The binder, a nanobody, covers a patch of single-stranded DNA-binding protein from Pseudomonadota where two strands and their connecting loop lie beside a helix. Every structure and every effect of an edit described here is computed, not measured.

Target sequence: MSSINRVELLGHTGADPEIRYTPDGTPVATLSIATDRYWKDKKTGEQHEDVEWTRVVLWGRLAEVAEKYLRKGSRCHIDGRLRTRKWQDKQTGQDRYATEVVGLSLILLDRRDAASEQPASASAVPPETGPDPDDDIPL

Starting nanobody: QVQLVESGGGLVQPGGRLRLSCAASGFTFSPSSFQWYRQSPGTERELVAAIFWYRGKTDYGDSVKGRFTISRDNAKTTVYLEMNSLKPEDTATYYCSAYRDGTSYWGRGTQVTVSS

Computed backbone of the complex, before any changes:
């Protein structure tokens, strides 16, 4: 092994998973995961929160698990790798690129609480930073 | 042991209606989701509709949105496809599919022909 491509995420989903199916019957789930960074301004004492939103794609069995158990606000841990997809925009003819995390493992951290309608607001609700408007997962 | 059996196909005139059924049996646990696919000769198989485990959420292929409705009856372990306003372009073999524990299961298909 001559390289490393690893991403680890621990955070919350921003929406219910989007599920699509390939022609061969394989499910594909797309997630948006919020991860937070908290810090305090040394000069003013003012508290700050940064939120990073990451697109995660899960295939097959992981997509099945996501569909069943992940909801908006669900807490999860993901190991994956970066992958950049390229396609051509049919309206403009231009090449489009999206970098995403391809999930290799998924750990559900509060699936029961989300299913029981325990509000995500009973824990710190991640601030919304604006979803990526370009959602062009094929199929 | 696992079986998906489609029924309800046939010949229908444009603008007509059909209801497809898919009886599922032999699963140890109910499948998470069910799908209908269709395929015409010489073409790639395409997703028509899906119904998910969570809250019965559904999704549809662009060409059938507003005309087709997928539903499931968990007590009968049966999935349905209501097809309305049928067009000649809907002519295909329709397959029921289920995904469970990393495996896709497929029925034999039922023929739908829309012709005047």
């Amino acid at each position: 092994m001559s390289s490393i491509n690893r991403v680890e995420l621990l955070g919350h989903t921003g929406a219910d998973p989007e599920i699509r199916y390939t022609p061969d019957g394989t499910p594909v789930a797309t997630l948006s995961i919020a991860t937070d960074r908290y810090w305090k301004d040394k000069k003013t004492g003012e508290q700050h929160e940064d939120v990073e939103w990451t697109r995660v794609v899960l295939w097959g069995r992981l997509a099945e698990v996501a569909e069943k158990y992940l909801r908006k606000g669900s807490r999860c841990h993901i190991d994956g790798r970066l992958r950049t997809r390229k396609w051509q925009d049919k309206q403009t003819g231009q090449d489009r690129y999206a970098t995403e995390v391809v999930g290799l493992s998924l750990i559900l951290l509060d699936r029961r609480d989300a299913a029981s309608e325990q509000p995500a607001s009973a824990s710190a609700v991640p601030p919304e930073t604006g979803p990526d408007p370009d959602d062009d997962i094929p199929l | 042991q696992v079986q998906l059996v489609e029924s309800g196909g046939g010949l229908v005139q444009p603008g007509g209606r059909l209801r497809l059924s898919c009886a599922a049996s032999g699963f140890t646990f109910s499948p998470s989701s069910f799908q209908w696919y269709r395929q015409s000769p010489g073409t790639e198989r395409e997703l028509v509709a899906a119904i998910f485990w969570y809250r019965g959420k559904t999704d549809y292929g662009d060409s059938v949105k507003g005309r087709f409705t997928i539903s499931r009856d968990n007590a009968k372990t049966t999935v349905y496809l209501e097809m309305n306003s049928l067009k000649p372009e809907d002519t295909a073999t329709y397959y029921c599919s289920a995904y469970r524990d990393g495996t896709s299961y497929w029925g034999r298909g039922t023929q739908v022909t829309v012709s005047s």

Residues are numbered sequentially along each chain, not by an antibody scheme. On the target, the strands carry Ile19, Tyr21 and Pro27, the loop holds Pro23 and Asp24, and the helix presents Arg61, Glu64, Glu67 and Lys68. Each mutant is made from, and compared with, the template, meaning the best design so far. All edits are in the binder.

## Mutant 1

Problem: Ser32 in CDR1 hydrogen-bonds to the target's Glu64, and Phe52 in CDR2 rests against its Ile19, Tyr21 and Glu67. What follows from Ser32Asp with Phe52Met?

Solution: Predicted affinity is far lower, and no reliable binding pose emerges. Aspartate beside the acidic Glu64 may be repelled, though the two edits cannot be separated.

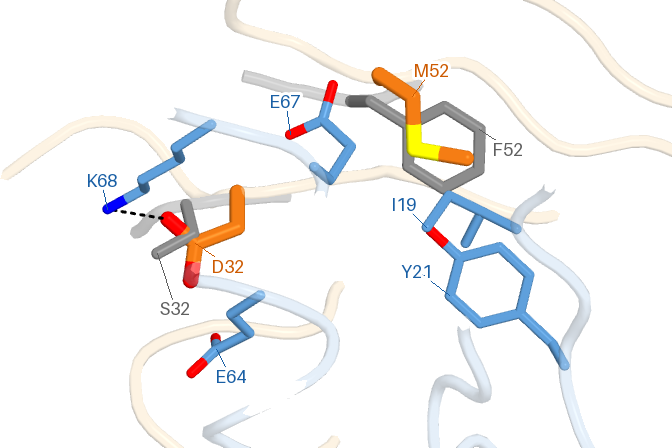
Phe52Met and Ser32Asp near the target's Ile19, Tyr21, Glu64 and Glu67, with old side chains gray, new ones orange and target residues blue. Here and below, any dashes link polar atoms that lie close in one sampled model; the text goes by what most predictions agree on, which may be fewer bonds.

## Mutant 2

Problem: Gln35 in CDR1 lies against the target's Tyr21 and hydrogen-bonds to it, while Tyr54 in CDR2 grazes its Asp16, Glu67 and Arg71. How does Gln35Arg with Tyr54Asp fare?

Solution: It is expected to be a much weaker binder, with no trustworthy placement. Arginine may be too long for the space beside the target's Tyr21, or Asp54 may sit poorly near its acids.

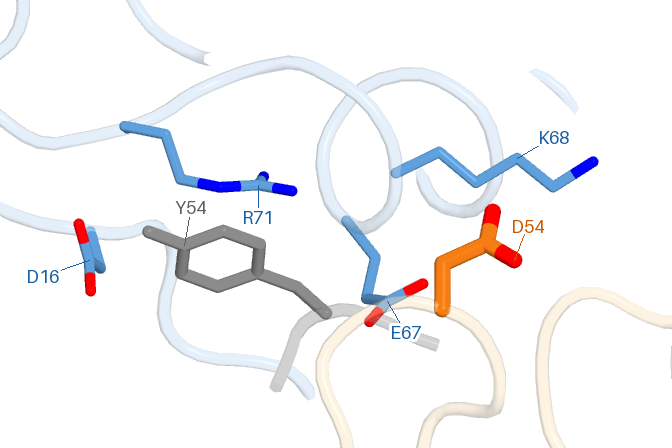
Tyr54Asp beside the target's Asp16, Glu67, Lys68 and Arg71.

## Mutant 3

Problem: Ser33 in CDR1 hydrogen-bonds to the target's Tyr21. Asp101 in CDR3 forms a salt bridge with the target's Arg61 and bonds through its backbone to Glu64, despite their like charges. What do Ser33Trp and Asp101Tyr do?

Solution: The pair is predicted to be very harmful, leaving the pose uncertain. Losing the salt bridge or adding two large rings at once could be responsible.

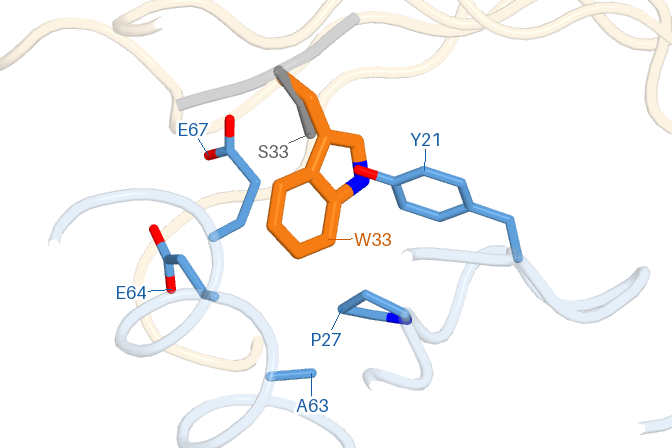
Ser33Trp among the target's Tyr21, Pro27, Glu64 and Glu67.

## Mutant 4

Problem: Lys57 in CDR2 only brushes the target's Pro17, and Gly102 in CDR3 its Arg61 and Glu64. What is the effect of Lys57Phe with Gly102Pro?

Solution: The mutant badly underperforms in silico and finds no convincing pose. Such faint contacts do not explain this, but proline stiffens the backbone and lacks an amide hydrogen, which may disturb CDR3.

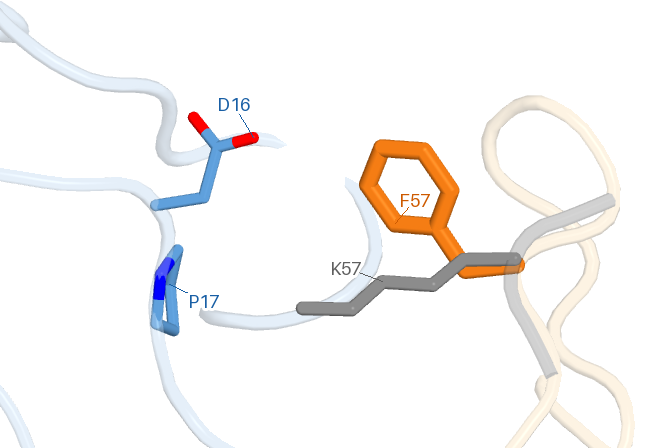
Lys57Phe next to the target's Asp16 and Pro17.

## Mutant 5

Problem: Ser33 hydrogen-bonds to the target's Tyr21, and Arg100 in CDR3 sits near the like charge of its Lys68. How do Ser33Arg and Arg100Gln compare?

Solution: Predicted affinity is much lower, with no dependable pose. Glutamine should ease the repulsion, so suspicion falls on placing a long, charged side chain at position 33.

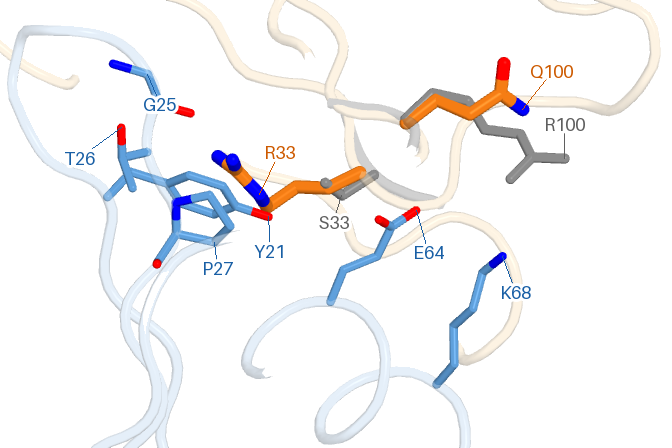
Ser33Arg and Arg100Gln with the target's Tyr21, Pro27, Glu64 and Lys68.

## Mutant 6

Problem: Phe52 contacts the target's Ile19, Tyr21 and Glu67, and neighboring Trp53 bonds to that glutamate through its backbone. What happens with Phe52Ser and Trp53Met?

Solution: This mutant is expected to be a stronger binder and becomes the template. Ser52 hydrogen-bonds to the target's Glu67, while Met53 has no lasting contact. The binder's Ser33 now packs against the target's Tyr21, and its Tyr37 against Thr22 and Gly25, although its Tyr99 loses a bond to the Arg61 backbone. A hydroxyl suits a carboxylate, and shedding two bulky rings may let the binder settle differently.

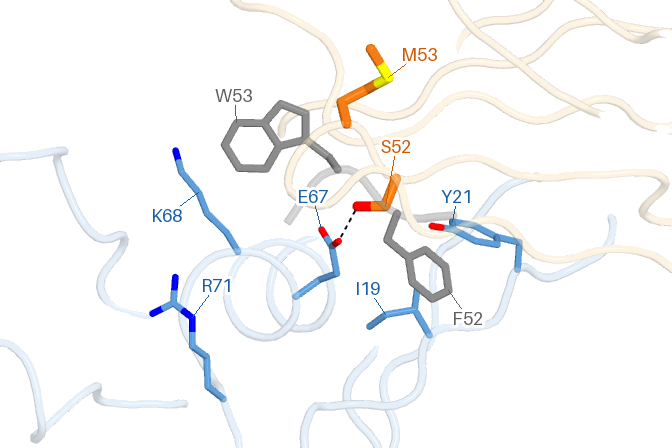
Phe52Ser and Trp53Met near the target's Ile19, Tyr21 and Glu67.

## Mutant 7

Problem: Tyr54 now leans on the target's Glu67 and Lys68, and Tyr99 in CDR3 covers its Thr26, Pro27, Gly60 and Glu64. What comes of Tyr54Ile with Tyr99Trp?

Solution: Predicted affinity is about the same, so the template stays. Ile54 keeps both contacts, and Trp99 covers the same patch, adding the target's Gly25 and a hydrogen bond to Glu64. Those gains may be offset as the binder's Ser104 loses its bonds to the target loop and its Arg45 loses a salt bridge to Asp24.

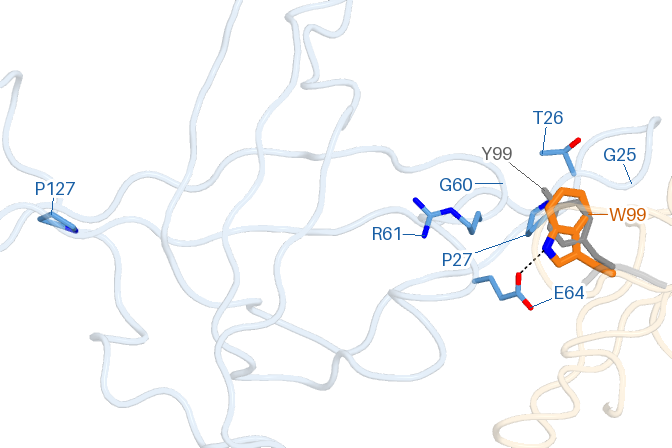
Tyr99Trp over the target's Gly25, Thr26, Pro27, Gly60 and Glu64.

## Mutant 8

Problem: Ser33 rests on the target's Tyr21, and Tyr99 spans its Thr26, Pro27, Gly60 and Glu64. How does Ser33Thr with Tyr99Leu perform?

Solution: It underperforms by a wide margin in silico. Thr33 holds the target's Tyr21 and adds a hydrogen bond, but Leu99 reaches only Pro27 and Glu64, and the binder's Ser104 loses its loop bonds. The likelier cause is that leucine cannot cover what a flat ring does.

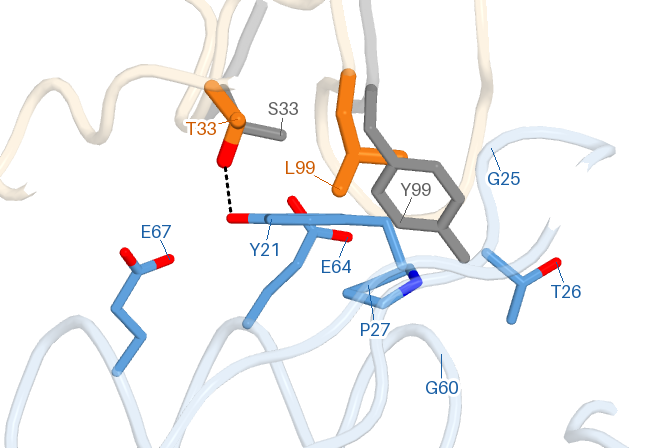
Tyr99Leu and Ser33Thr with the target's Tyr21, Pro27, Gly60 and Glu64.

## Mutant 9

Problem: Ser32 hydrogen-bonds to the target's Glu64, and Ser104 in CDR3 to the backbone of its Asp24 and Gly25. What do Ser32Arg and Ser104Tyr bring?

Solution: Together they are predicted to be very harmful, and the pose is unresolved. Both replace a short hydrogen-bonding side chain with one that may be too large.

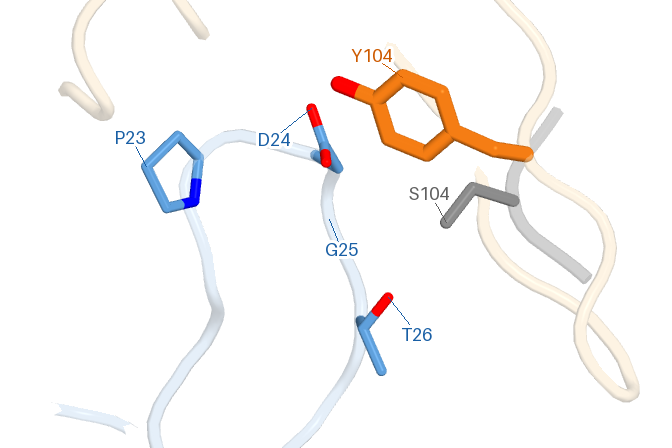
Ser104Tyr beside the target's Pro23, Asp24, Gly25 and Thr26.

## Mutant 10

Problem: Ser33 touches the target's Tyr21, and Ser104 bonds to its loop backbone. What if Ser104Tyr is paired with Ser33Thr?

Solution: A far weaker binder is expected, again without a credible pose. Thr33 keeps its contact in mutant 8, so Tyr104 is the main suspect: its hydroxyl probably lies too far out to replace serine's.

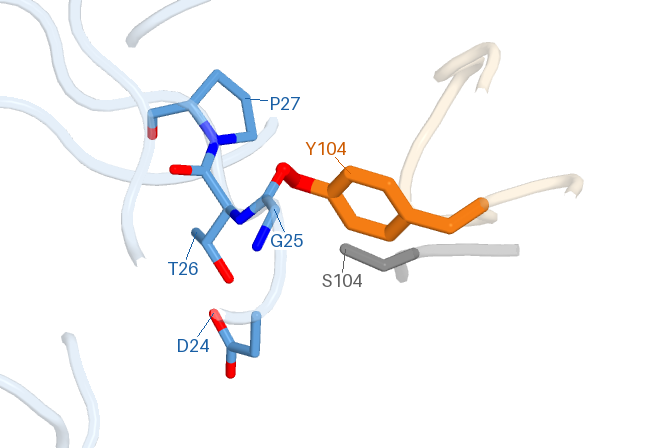
Ser104Tyr against the target's Asp24, Gly25, Thr26 and Pro27.

## Mutant 11

Problem: Tyr54 lies on the target's Glu67 and Lys68, while Arg100 now just skims its Glu64. What is predicted for Tyr54Thr with Arg100Lys?

Solution: The edits are predicted to be harmless but bring no clear gain, and the template is kept. Thr54 retains contact with the target's Lys68, and Lys100 approaches that same positive charge. The binder's Tyr99 regains its bond to the target's Arg61 backbone, so small gains and losses may cancel.

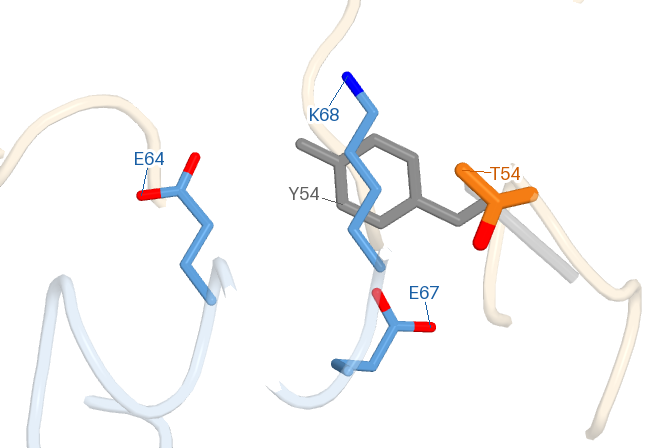
Tyr54Thr near the target's Glu64, Glu67 and Lys68.

## Mutant 12

Problem: Tyr54 contacts the target's Glu67 and Lys68. Arg55 in CDR2 forms a salt bridge with the target's Asp16 and bonds to its Glu67 and Leu70 backbone, but lies near its positive Arg71. How do Tyr54Lys and Arg55Phe fare?

Solution: Predicted affinity is lower. Lys54 hardly reaches the target's Lys68, perhaps repelled by it, and Phe55 trades polar bonds for packing on Arg71. The binder's Ser32 also shifts from the target's Glu64 to Glu67 and Lys68, suggesting an altered fit along the helix.

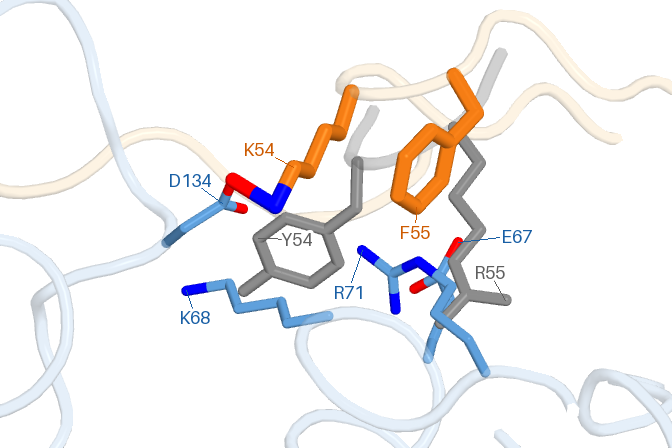
Arg55Phe and Tyr54Lys with the target's Glu67, Lys68 and Arg71.

## Mutant 13

Problem: Ser33 sits against the target's Tyr21, and Arg100 grazes its Glu64. What results from Ser33Trp with Arg100Tyr?

Solution: The mutant roughly matches the template in silico and is not carried forward. Trp33 hydrogen-bonds to the target's Tyr21 and also packs on Ile19, Pro27, Glu64 and Glu67, while Tyr100 stays marginal. More contacts need not mean higher predicted affinity. The contrast with mutant 3 may reflect keeping Asp101, or room freed by Phe52Ser.

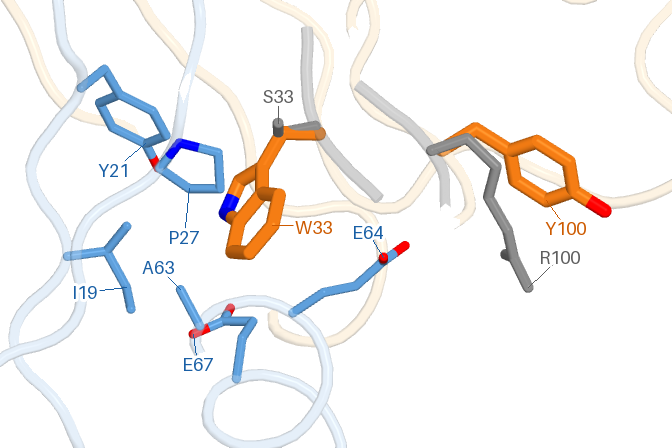
Ser33Trp and Arg100Tyr with the target's Ile19, Tyr21, Pro27, Glu64 and Glu67.

## Mutant 14

Problem: Ser33 and Ala50, the latter in CDR2, both touch the target's Tyr21. What do Ser33Asp and Ala50Trp do?

Solution: Predicted affinity is far lower, and no pose is well supported. Trp50 may crowd the target's Tyr21, and Asp33 may bring an unwelcome charge near its helix glutamates.

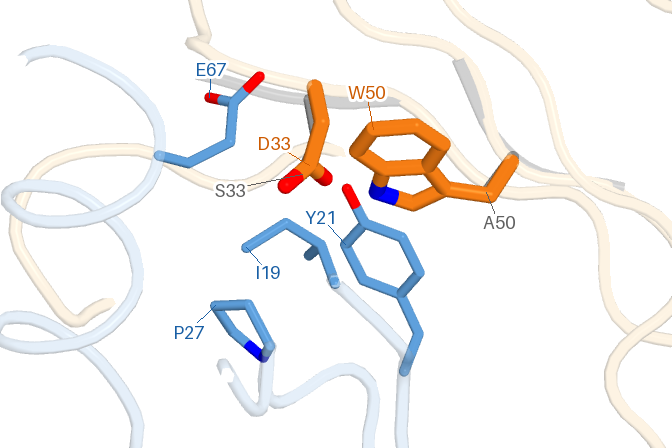
Ala50Trp and Ser33Asp around the target's Ile19, Tyr21, Pro27 and Glu67.

## Mutant 15

Problem: Phe34 in CDR1 has no stable target contact. Arg55 pairs with the target's Asp16 and bonds to its Glu67 and Leu70 backbone, close to its Arg71. How does Phe34Met with Arg55Thr compare?

Solution: It outperforms the template in silico and replaces it. Met34 likewise makes no stable contact, and Thr55 only brushes the target's Glu67 and Arg71. The contacts do not explain the gain. Relief of repulsion or a subtle change within the binder might contribute, though mutant 12 shows that removing Arg55 is no guarantee.

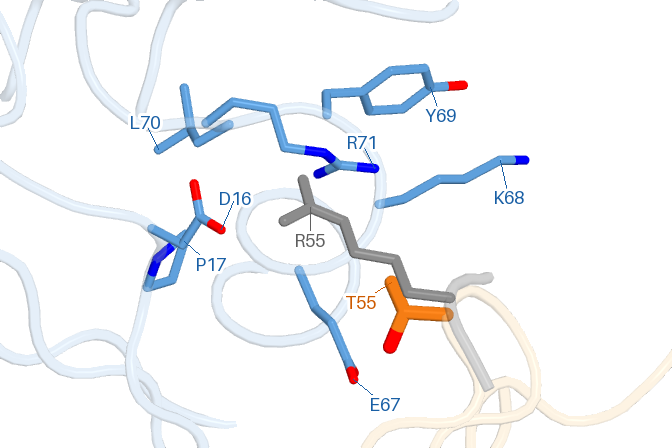
Arg55Thr near the target's Asp16, Glu67, Leu70 and Arg71.

## Mutant 16

Problem: Asp59 in CDR2 forms a salt bridge with the target's Arg20, and the Gly102 backbone now bonds to its Glu64. What follows from Asp59Tyr with Gly102Ala?

Solution: The pair is predicted to be strongly harmful. Tyr59 packs on the target's Ile19 and Tyr21 but gives up the salt bridge, and Ala102 scarcely meets Glu64. The new packing apparently cannot repay two lost polar links.

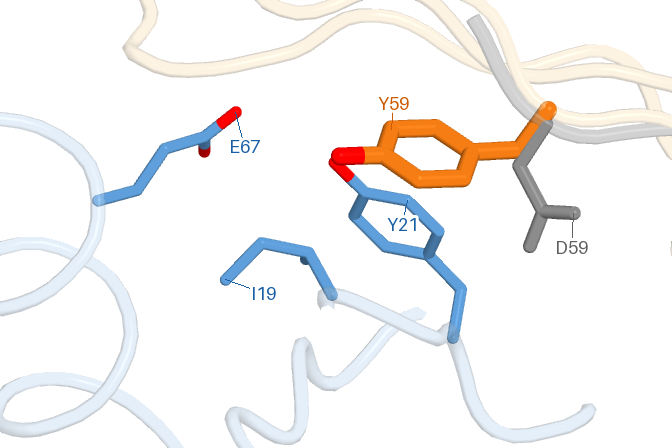
Asp59Tyr beside the target's Ile19, Tyr21 and Glu67.

## Mutant 17

Problem: Tyr54 rests on the target's Glu67 and Lys68, and Tyr99 on its Gly25, Thr26, Pro27, Gly60 and Glu64. What is the effect of Tyr54Trp with Tyr99His?

Solution: A weaker binder is expected, so the template stands. Trp54 exchanges the target's Glu67 for Glu64. His99 bonds to the target's Gly25 backbone but packs only on Pro27 and Glu64, and the binder's Ser104 loses its bond to Asp24. As with leucine, the smaller side chain at 99 probably covers too little.

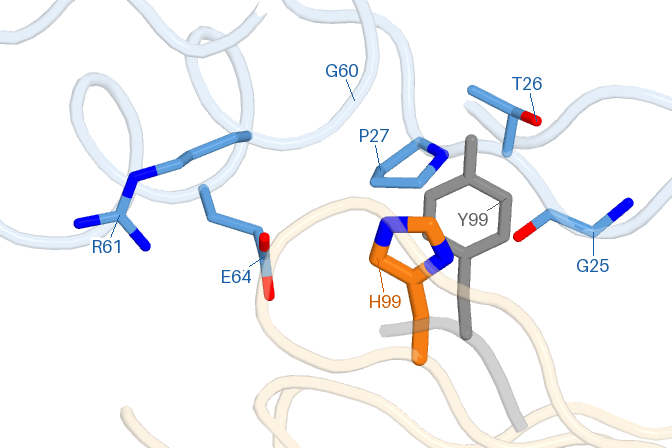
Tyr99His over the target's Gly25, Pro27, Gly60 and Glu64.

## The resulting design

The best design is mutant 15, carrying Phe34Met, Phe52Ser, Trp53Met and Arg55Thr. Its interface is confidently modelled, and its predicted affinity is far higher than that of the start.

Final nanobody: QVQLVESGGGLVQPGGRLRLSCAASGFTFSPSSMQWYRQSPGTERELVAAISMYTGKTDYGDSVKGRFTISRDNAKTTVYLEMNSLKPEDTATYYCSAYRDGTSYWGRGTQVTVSS

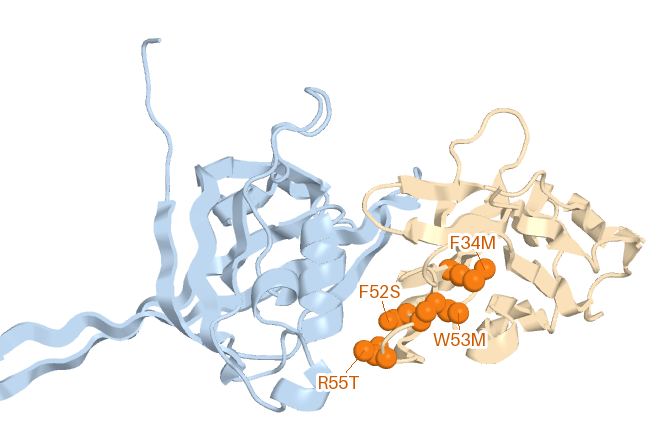
The final complex, with the target pale blue, the binder pale orange and side chains that differ from the start as orange spheres.

## What the target wants

The predictions favor surrounding the target's Tyr21 with the binder's Ser33, Gln35, Leu47 and Ala50. Tryptophan can be accommodated at 33, but mutants with a charge there, arginine at 35 or tryptophan at 50 fare poorly.

Over the target's Pro27 and Gly60, they favor a large aromatic at binder position 99: tyrosine or tryptophan rather than leucine or histidine. The target's loop is held by the binder's Tyr37, Trp106 and a small hydrogen-bonding Ser104, where tyrosine is best avoided.

Along the helix, the predictions favor small polar partners: the binder's Ser32 for the target's Glu64, its Ser52 for Glu67, and backbone bonds from its Asp101 and Gly102. Binder position 54 tolerates tyrosine, isoleucine or threonine, while mutants with a charge at 32 or 54 do worse. At the rim, the binder's Lys57, Asp59 and Asp62 form salt bridges with the target's Asp16, Arg20 and Lys90, respectively, and appear worth keeping.

Because every edit comes paired, these preferences are inferences. Overall, the predictions favor keeping short polar links and broad aromatic coverage at 99 over adding bulk merely to gain contacts.